Engineer: The target is a YceI family protein from Rhodobacterales: MKLLLGKLIRPVMAAALLATPAFAADDYVIDSGHTLVVFELNHLGFSKTIGWMGDVSGTISYDADDIAKSAVSVIMAVSAVNTNHPERDGWIKSDKALNVAANPEITFTSTGIEVSTETAGKITGDLTMNGVSKPVVLDAVFNGAGSNPLTKKDTIGVSATTSIMRSDWGVTAFVGPLGDEVAIQIELEAVKAE

The starting design is a 91-residue minibinder: MKATEEEVKKMSYEELLKFMKRFLEEHKKYEAAKRIDSFLEEAGKFNDAEKRMLALFFKKNVLSAKDDDKDSLKLIASMTPKEFVKLIRII

Modelled complex:
Amino acid sequence: MKLLLGKLIRPVMAAALLATPAFAADDYVIDSGHTLVVFELNHLGFSKTIGWMGDVSGTISYDADDIAKSAVSVIMAVSAVNTNHPERDGWIKSDKALNVAANPEITFTSTGIEVSTETAGKITGDLTMNGVSKPVVLDAVFNGAGSNPLTKKDTIGVSATTSIMRSDWGVTAFVGPLGDEVAIQIELEAVKAE
Amino acid sequence: MKATEEEVKKMSYEELLKFMKRFLEEHKKYEAAKRIDSFLEEAGKFNDAEKRMLALFFKKNVLSAKDDDKDSLKLIASMTPKEFVKLIRII
Repeated sequence: MKLLLGKLIRPVMAAALLATPAFAADDYVIDSGHTLVVFELNHLGFSKTIGWMGDVSGTISYDADDIAKSAVSVIMAVSAVNTNHPERDGWIKSDKALNVAANPEITFTSTGIEVSTETAGKITGDLTMNGVSKPVVLDAVFNGAGSNPLTKKDTIGVSATTSIMRSDWGVTAFVGPLGDEVAIQIELEAVKAE
Repeated sequence: MKATEEEVKKMSYEELLKFMKRFLEEHKKYEAAKRIDSFLEEAGKFNDAEKRMLALFFKKNVLSAKDDDKDSLKLIASMTPKEFVKLIRII
């Protein structure tokens, strides 16, 4: 007779689990070890100076049922800038360029996602750099979501590109000899949060 | 300031510095314009290769400058010529 109460609780608990609302999105953490932001700008008309940001962190709210309801928040440390030239990297971090002392982070916070195909879309968001926030549109490719075969962790992958005019963020030093246009390529993996 | 792209490309180092100084004066940047004088005064301290490199850098700056984009000229004018030559090697 005491087992009857346990059976009633079990069906009610199972029905409650089946009746729970479906969650629209899951939280993912950016994998800094497999995420890179690459930038390039013209150098004197001879070549492109290429650099990257390797210390990329943040979160993705991923809605597998409707990608357009997803959200992206990215943080990049200015101290992690690398152009394969330590003296140039020091100058970029100085108060004559990105001024890491006053503005230690570059951030991107999405404000909208438009899907054009199953795998392609545009991510609009606010880019904050050098203490200035302005909207930027990323051309994104959603490479997939699934279990990583090596780690067994649920993983999403995104590639994106954009172009900015650095003077729009007040990063004006040597515009002319150095390109104002900065081409940006993003390769990103994120792992589902526990 | 009135100079065509072809006129700027033909300027010597000293002509370019005088053009840049006049440009800064016309935009009421008198302190920055006066600082260009250190580059003119020290012109004899630079060899021909250094002058060609500086002239290329300055021509690129002048040809792409907008009225509200004077910060690079102010930055250049805030340095000694030796400091500036060192800087353009790394950027």

How does it sit?

Analyst: Every structure and outcome here is a model's prediction, not a measurement. The binder's fourth helix lays Leu56, Phe57, Lys60 and Asn61 across the target's Leu44, Phe46 and Pro177. From the fifth helix onward, binder residues Ser72, Leu75, Ile76, Phe84, Leu87 and Ile91 gather around the target's Phe174, while Ile90 meets the target's His85, Glu87 and Arg88.

Engineer: Take that as the template, the best design so far. What does leucine in place of Asn61 do?

Analyst: It ranks far higher and becomes the template. Both side chains rest on the target's Pro177, but a hydrocarbon probably suits that nonpolar ring better than an amide does. The binder's Ser64 also gains a hydrogen bond to the target's Val175 backbone, and its Ser72 now packs against Phe174.

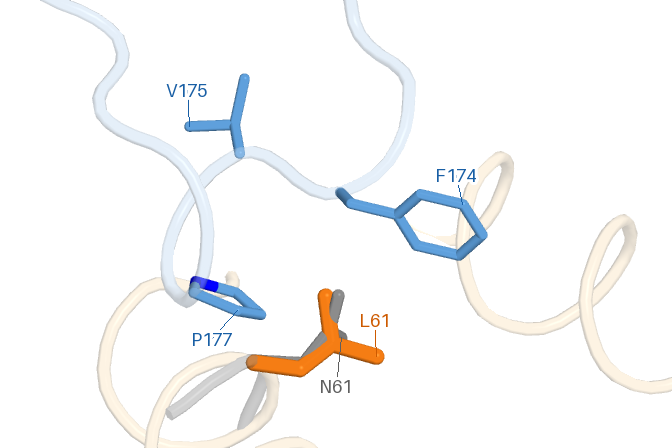
Leucine in place of Asn61 near target Val175 and Pro177, with the old side chain gray, the new one orange and target residues blue. Here and below, any dashes link polar atoms that lie close in one sampled model; only those that persist from model to model count as bonds in the text.

Engineer: Next come glutamate in place of Lys18, glycine in place of Lys28, alanine in place of Ser64 and isoleucine in place of Leu75.

Analyst: Together they are expected to help, and all carry forward. Ile75 keeps leucine's contacts with the target's Lys96 and Phe174 and adds Trp91. Ala64 gives up the serine's hydrogen bond and only grazes the target's Val175 and Gly176. Positions 18 and 28 make no lasting contact before or after. Better packing at 75 is plausible, but no swap is isolated.

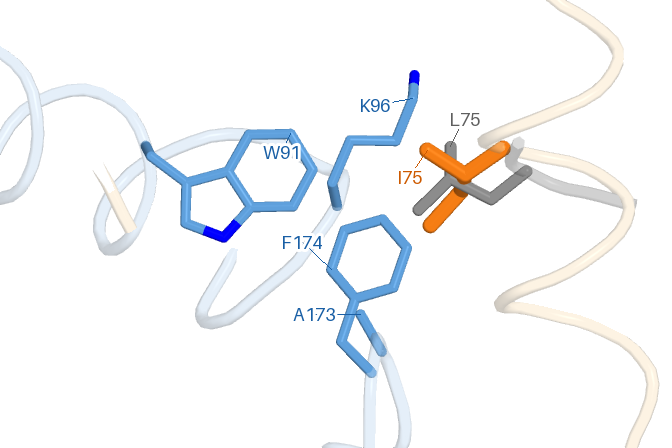
Isoleucine in place of Leu75, with target Trp91, Lys96 and Phe174.

Engineer: What about tyrosine in place of Phe57, asparagine in place of Lys60 and alanine in place of Ser72?

Analyst: That ranks far lower, so the template stays. Tyr57 gains a hydrogen bond to the target's His43, but the shorter Asn60 no longer reaches Leu44, and Ala72 has no hydroxyl to bond to the Phe174 backbone. The binder's Asp71 and Ile75 shed contacts too. Those losses may outweigh the new bond.

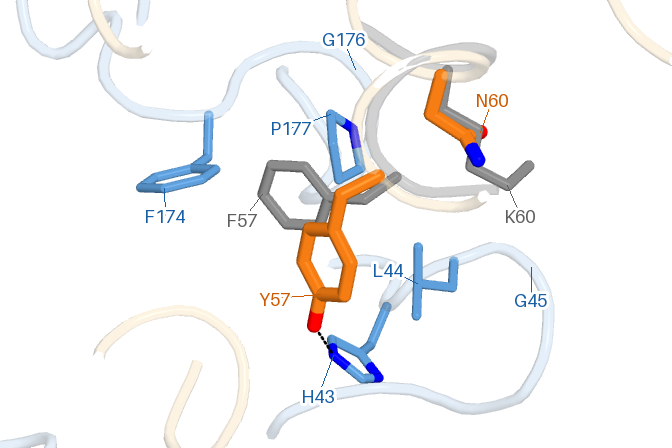
Tyrosine in place of Phe57 and asparagine in place of Lys60, near target His43, Leu44 and Pro177.

Engineer: And phenylalanine in place of Ile76, alone?

Analyst: The swap is expected to hurt and is dropped. Isoleucine packs against the target's Phe174, whereas the ring finds no stable contact, perhaps because it is too bulky for that spot. The binder's Leu61 picks up Phe174, apparently without compensating.

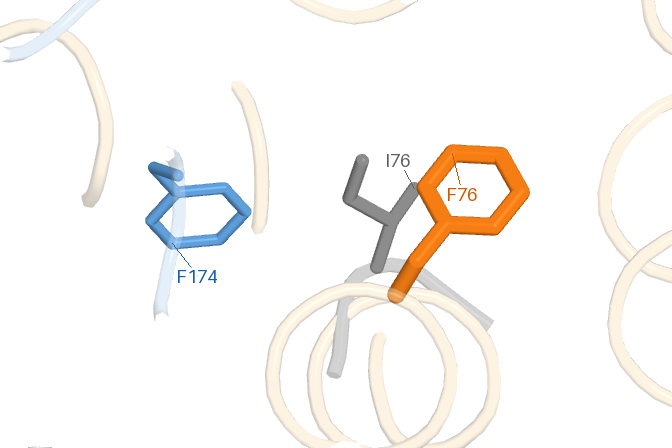
Phenylalanine in place of Ile76, beside target Phe174.

Engineer: Suppose the template gets asparagine in place of Leu61.

Analyst: It ranks far lower, and leucine stays. Asparagine still touches the target's Pro177, so the contact alone doesn't distinguish them. This mirrors the first step, supporting the idea that the proline favors a nonpolar partner.

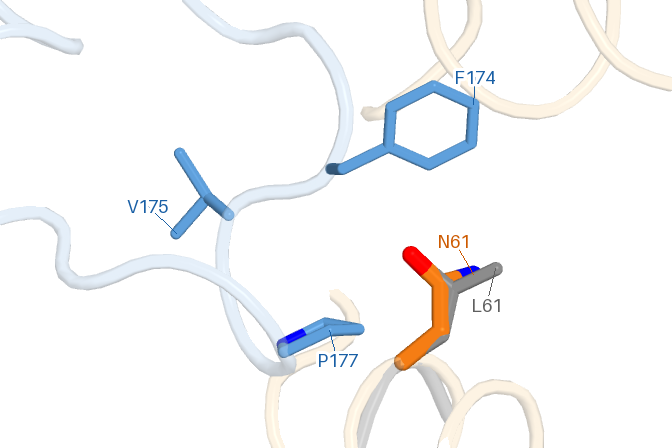
Asparagine in place of Leu61, near target Phe174 and Pro177.

Engineer: How does histidine in place of Phe57 fare?

Analyst: It is expected to hurt badly, so Phe57 remains. Phenylalanine lies against the target's Phe174 and Pro177, while the histidine variant cannot be placed with confidence. A smaller, polar ring is probably a poor match for that greasy patch.

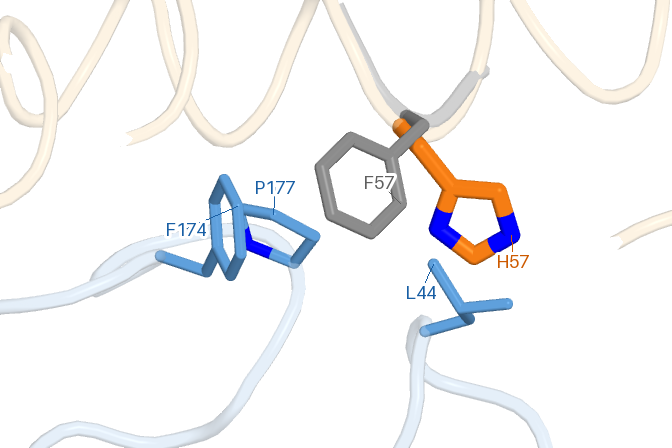
Histidine in place of Phe57, laid onto the template's pose near target Leu44, Phe174 and Pro177.

Engineer: The next step has isoleucine in place of Leu56, arginine in place of Leu61, valine in place of Ile90 and methionine in place of Ile91.

Analyst: The set ranks far lower and is discarded. No reliable pose emerges, so only the old contacts are known. These swaps disturb packing on the target's Phe46 and Pro177 and the tail's hold around Glu87 and Trp91 all at once. A charge beside the proline is one suspect among several.

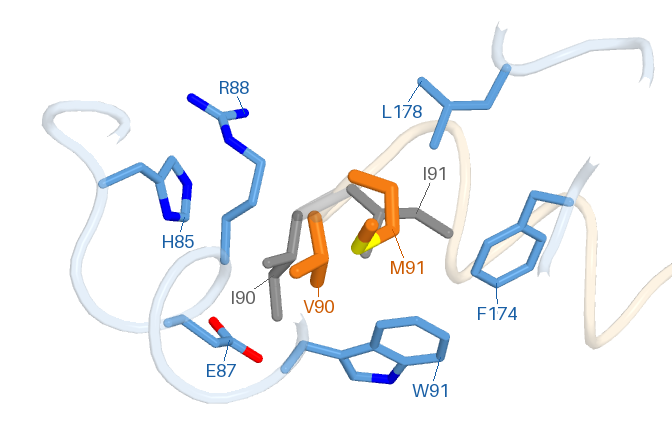
Methionine in place of Ile91 and valine in place of Ile90, near target Glu87, Trp91 and Leu178.

Engineer: What if the only swap is tyrosine in place of Ile91?

Analyst: The design ranks far below the template, which stands. The binder's terminal isoleucine nestles among the target's Trp91, Phe174 and Leu178, and with tyrosine the binding arrangement becomes uncertain. That hydrophobic cluster may lack room for a large ring.

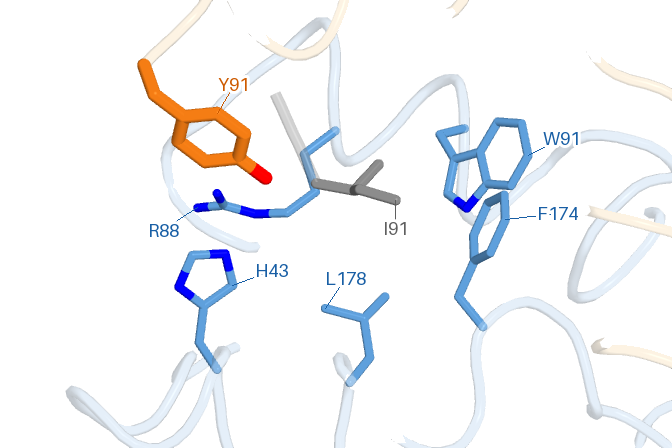
Tyrosine in place of Ile91, laid onto the template's pose among target Trp91, Phe174 and Leu178.

Engineer: Then phenylalanine in place of Leu56?

Analyst: That is expected to hurt, and it isn't kept. The ring preserves leucine's contact with the target's Phe46 and adds Leu44. The contacts don't explain the drop, but touching more of the target is no guarantee of a gain.

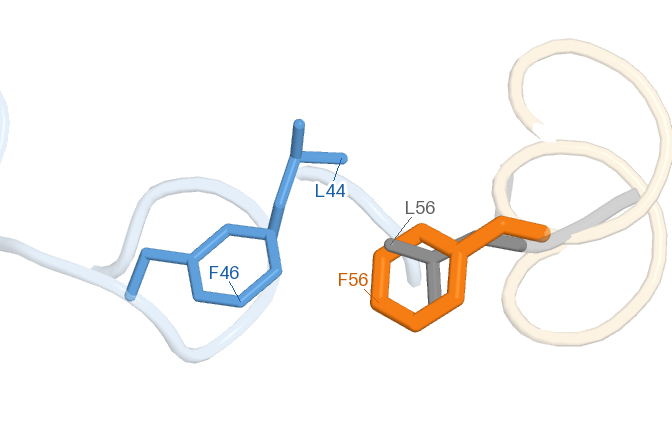
Phenylalanine in place of Leu56, beside target Leu44 and Phe46.

Engineer: Consider valine in place of Ala64, glutamine in place of Asp69, tryptophan in place of Ile75 and arginine in place of Phe84.

Analyst: This combination ranks far lower, leaving the template unchanged. Its pose is too uncertain to read. In the template, positions 64 and 69 make little or no contact, while Ile75 and Phe84 both pack against the target's Phe174. Extra bulk and a charge there could be disruptive, though the blame can't be divided.

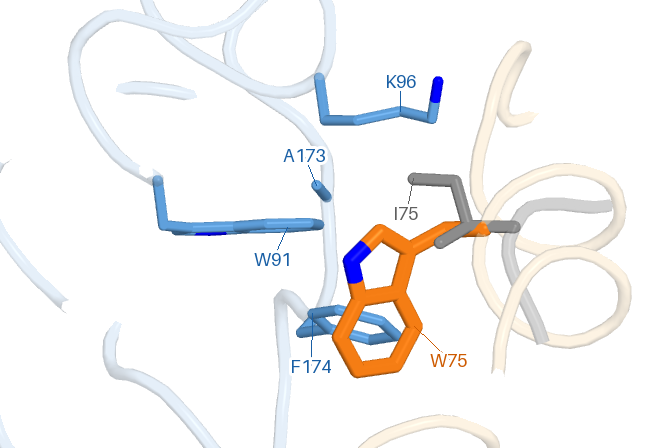
Tryptophan in place of Ile75, laid onto the template's pose near target Trp91, Lys96 and Phe174.

Engineer: How about tyrosine in place of Asp71, phenylalanine in place of Leu87 and phenylalanine in place of Ile91?

Analyst: They are expected to hurt substantially, and none is adopted. Tyr71 trades aspartate's hydrogen bond with the target's Thr172 for one to the Asp95 backbone, and leans on Ala173. Both phenylalanines keep their predecessors' packing partners, including the target's Trp91 and Phe174, and Phe91 adds a backbone bond to His43. Crowding is possible, but the contacts give no clear cause.

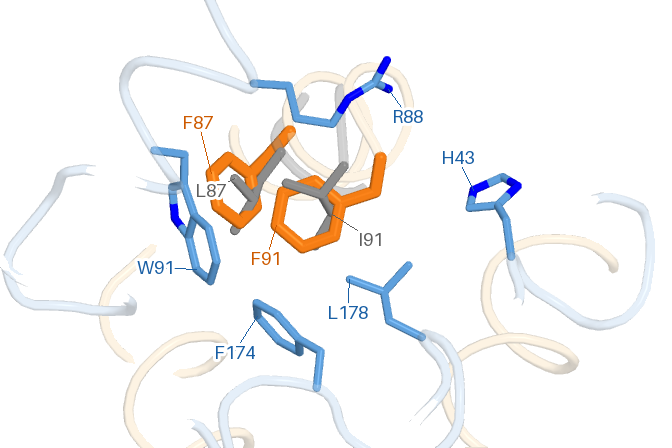
Phenylalanine in place of both Leu87 and Ile91, near target Trp91, Phe174 and Leu178.

Engineer: What follows from histidine in place of Leu56, leucine in place of Lys60 and serine in place of Asp69?

Analyst: The design ranks higher and takes over as the template. His56 still packs against the target's Phe46 and adds a hydrogen bond to the Leu44 backbone, which leucine's side chain cannot make. Leu60 covers the target's Leu44 and Pro177 as lysine did, without the charge. Position 69 stays out of steady contact, but the binder's Asp68 gains packing on the target's Thr172, and Ser72 bonds to that residue's backbone. The credit belongs to the group.

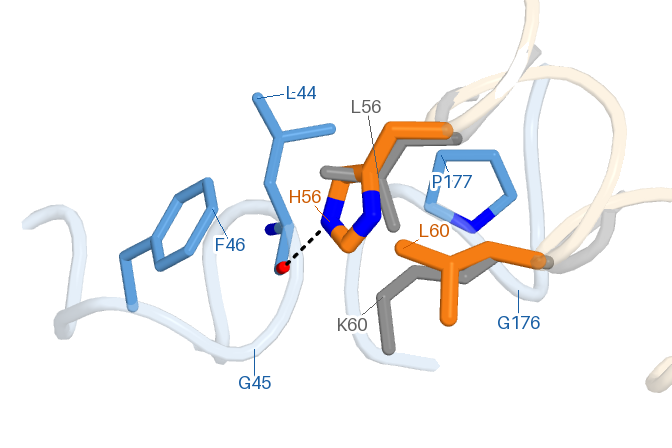
Leucine in place of Lys60 and histidine in place of Leu56, near target Leu44, Phe46 and Pro177.

Engineer: From there, what about isoleucine in place of Leu60, glutamine in place of Asp71 and valine in place of Ile76?

Analyst: Conservative as they look, they rank far lower and are set aside. Ile60 keeps the target's Leu44 and Pro177 and adds Gly176, Gln71 still bonds to Thr172, and Val76 still meets Phe174. The contacts don't account for the fall; finer details of shape or charge may matter.

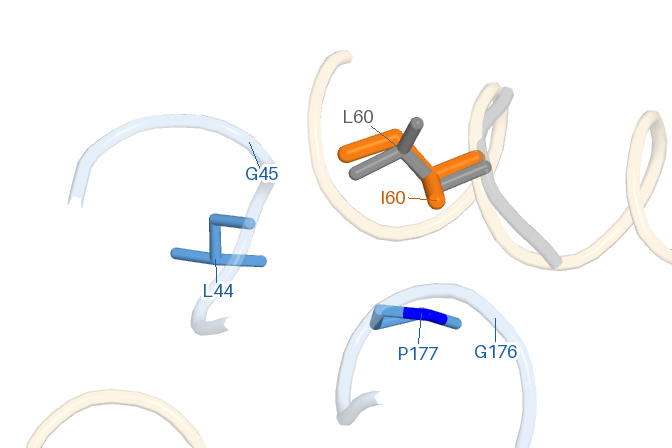
Isoleucine in place of Leu60, near target Leu44, Gly176 and Pro177.

Engineer: Now aspartate in place of Glu31, isoleucine in place of His56, lysine in place of Leu60 and leucine in place of Ile75.

Analyst: These are expected to hurt, so the template holds. Ile56 keeps the target's Phe46 but loses the bond to Leu44, Lys60 returns a charge to the same nonpolar patch, and Leu75 misses the target's Ala173, which Ile75 touches in this template. Position 31 has no regular target partner either way. The result fits the earlier gains without separating their causes.

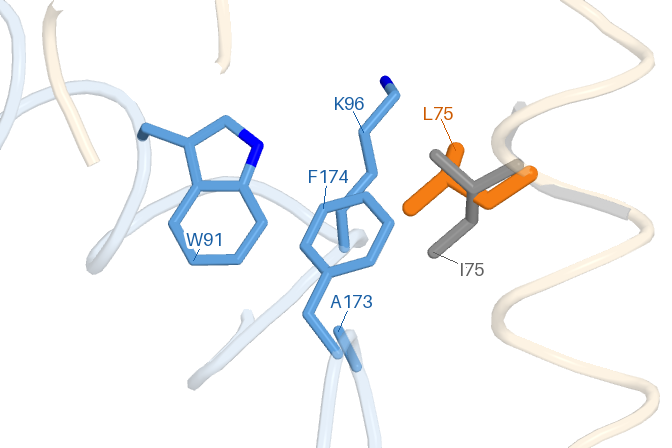
Leucine in place of Ile75, with target Lys96, Ala173 and Phe174.

Engineer: Does isoleucine in place of Leu40 change anything?

Analyst: It ranks about level, and leucine is retained. Neither side chain, in the binder's third helix, holds a contact with the target, which probably explains the indifference.

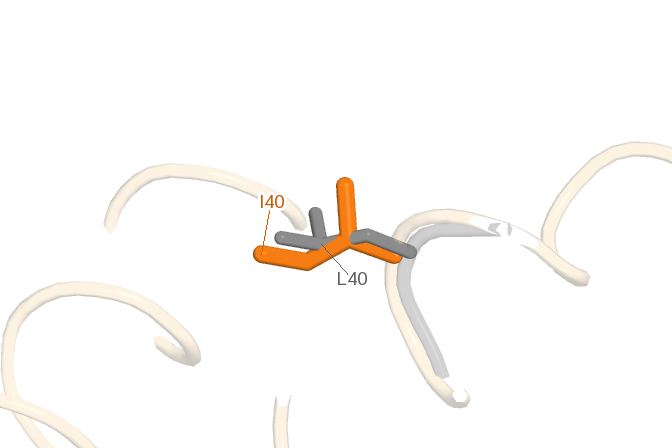
Isoleucine in place of Leu40, with no target residue close enough to draw.

Engineer: And tryptophan in place of Leu61?

Analyst: Tryptophan ranks lower and is left out. It still sits on the target's Pro177, but the binder's Ser72 loses its bond to the Thr172 backbone and its Leu87 comes off Phe174. The large ring may shift the surrounding interface.

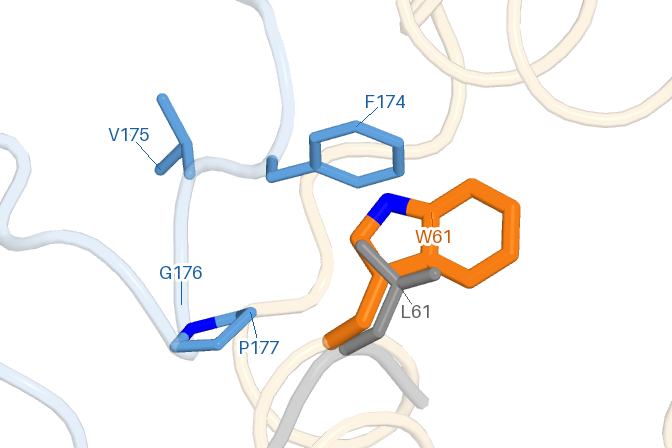
Tryptophan in place of Leu61, near target Val175, Gly176 and Pro177.

Engineer: What about methionine in place of Leu61?

Analyst: It is expected to hurt as well, so Leu61 remains. Methionine reaches the target's Phe174 besides Pro177, yet the binder's Ser72 again loses the Thr172 bond, and Ile75 leaves the target's Ala173. Being nonpolar seems insufficient; leucine's compact, branched shape probably matters too.

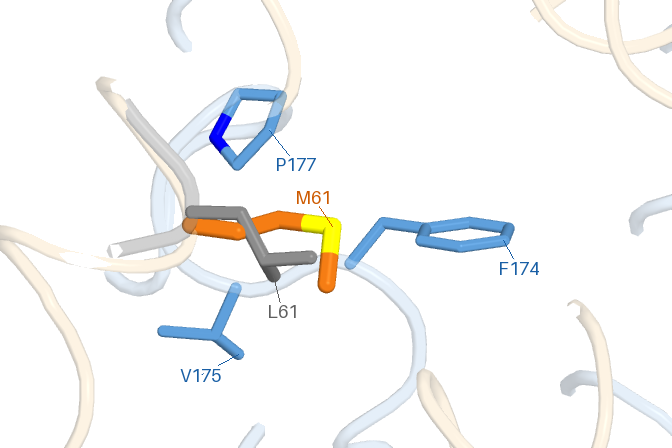
Methionine in place of Leu61, near target Phe174 and Pro177.

Engineer: Take aspartate in place of Leu61, valine in place of Ala64, glutamate in place of Asp68 and tryptophan in place of Ser72.

Analyst: That design ranks far lower and is not carried forward. Asp61 sets a charge against the target's Pro177. Trp72 loses serine's packing and its bonds to the target's Thr172 and Phe174 backbone. Val64 settles on the target's Gly176, but Glu68 only brushes Thr172, and the binder's Ile76 slips off Phe174. Several of these changes could contribute.

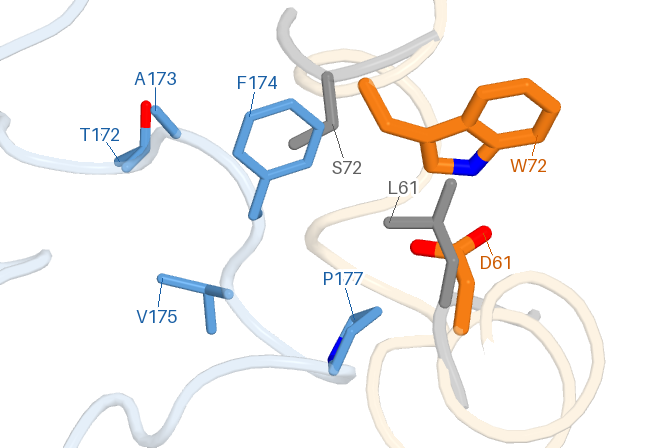
Tryptophan in place of Ser72 and aspartate in place of Leu61, near target Thr172, Phe174 and Pro177.

Engineer: Which design is best overall?

Analyst: The template from the step that brings in His56, Leu60 and Ser69, which also carries Glu18, Gly28, Leu61, Ala64 and Ile75. It ranks far higher than the start, with a confidently predicted interface: MKATEEEVKKMSYEELLEFMKRFLEEHGKYEAAKRIDSFLEEAGKFNDAEKRMLAHFFKLLVLAAKDDSKDSLKIIASMTPKEFVKLIRII

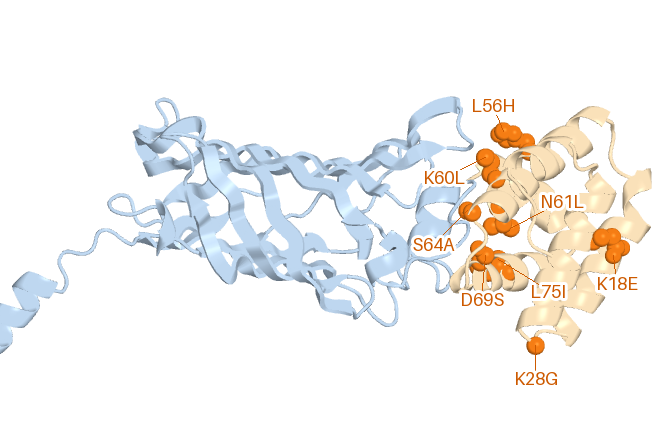
The final complex, with the target pale blue, the binder pale orange and side chains that differ from the start as orange spheres.

Engineer: So what does this target want from a binder?

Analyst: The predictions favor closely fitted nonpolar cover for the target's Leu44, Phe174 and Pro177. The clearest evidence, from single swaps in the binder, supports leucine at 61, phenylalanine at 57 and isoleucine at 76 and 91. Leu60 and Ile75 are supported only within groups, while Phe84, Leu87 and Ile90 complete the modelled packing.

Polar binder residues appear useful where they have a partner: His56 with the target's Leu44 backbone, Asp71 with Thr172, and the small Ser72 with the backbone of Thr172 and Phe174. None of those is tested alone.

The predictions argue against polar or oversized side chains at binder position 61, histidine at 57, phenylalanine at 56 and aromatic rings at 76 or 91. Around these target loops, the right size and polarity appear to count for more than extra contacts.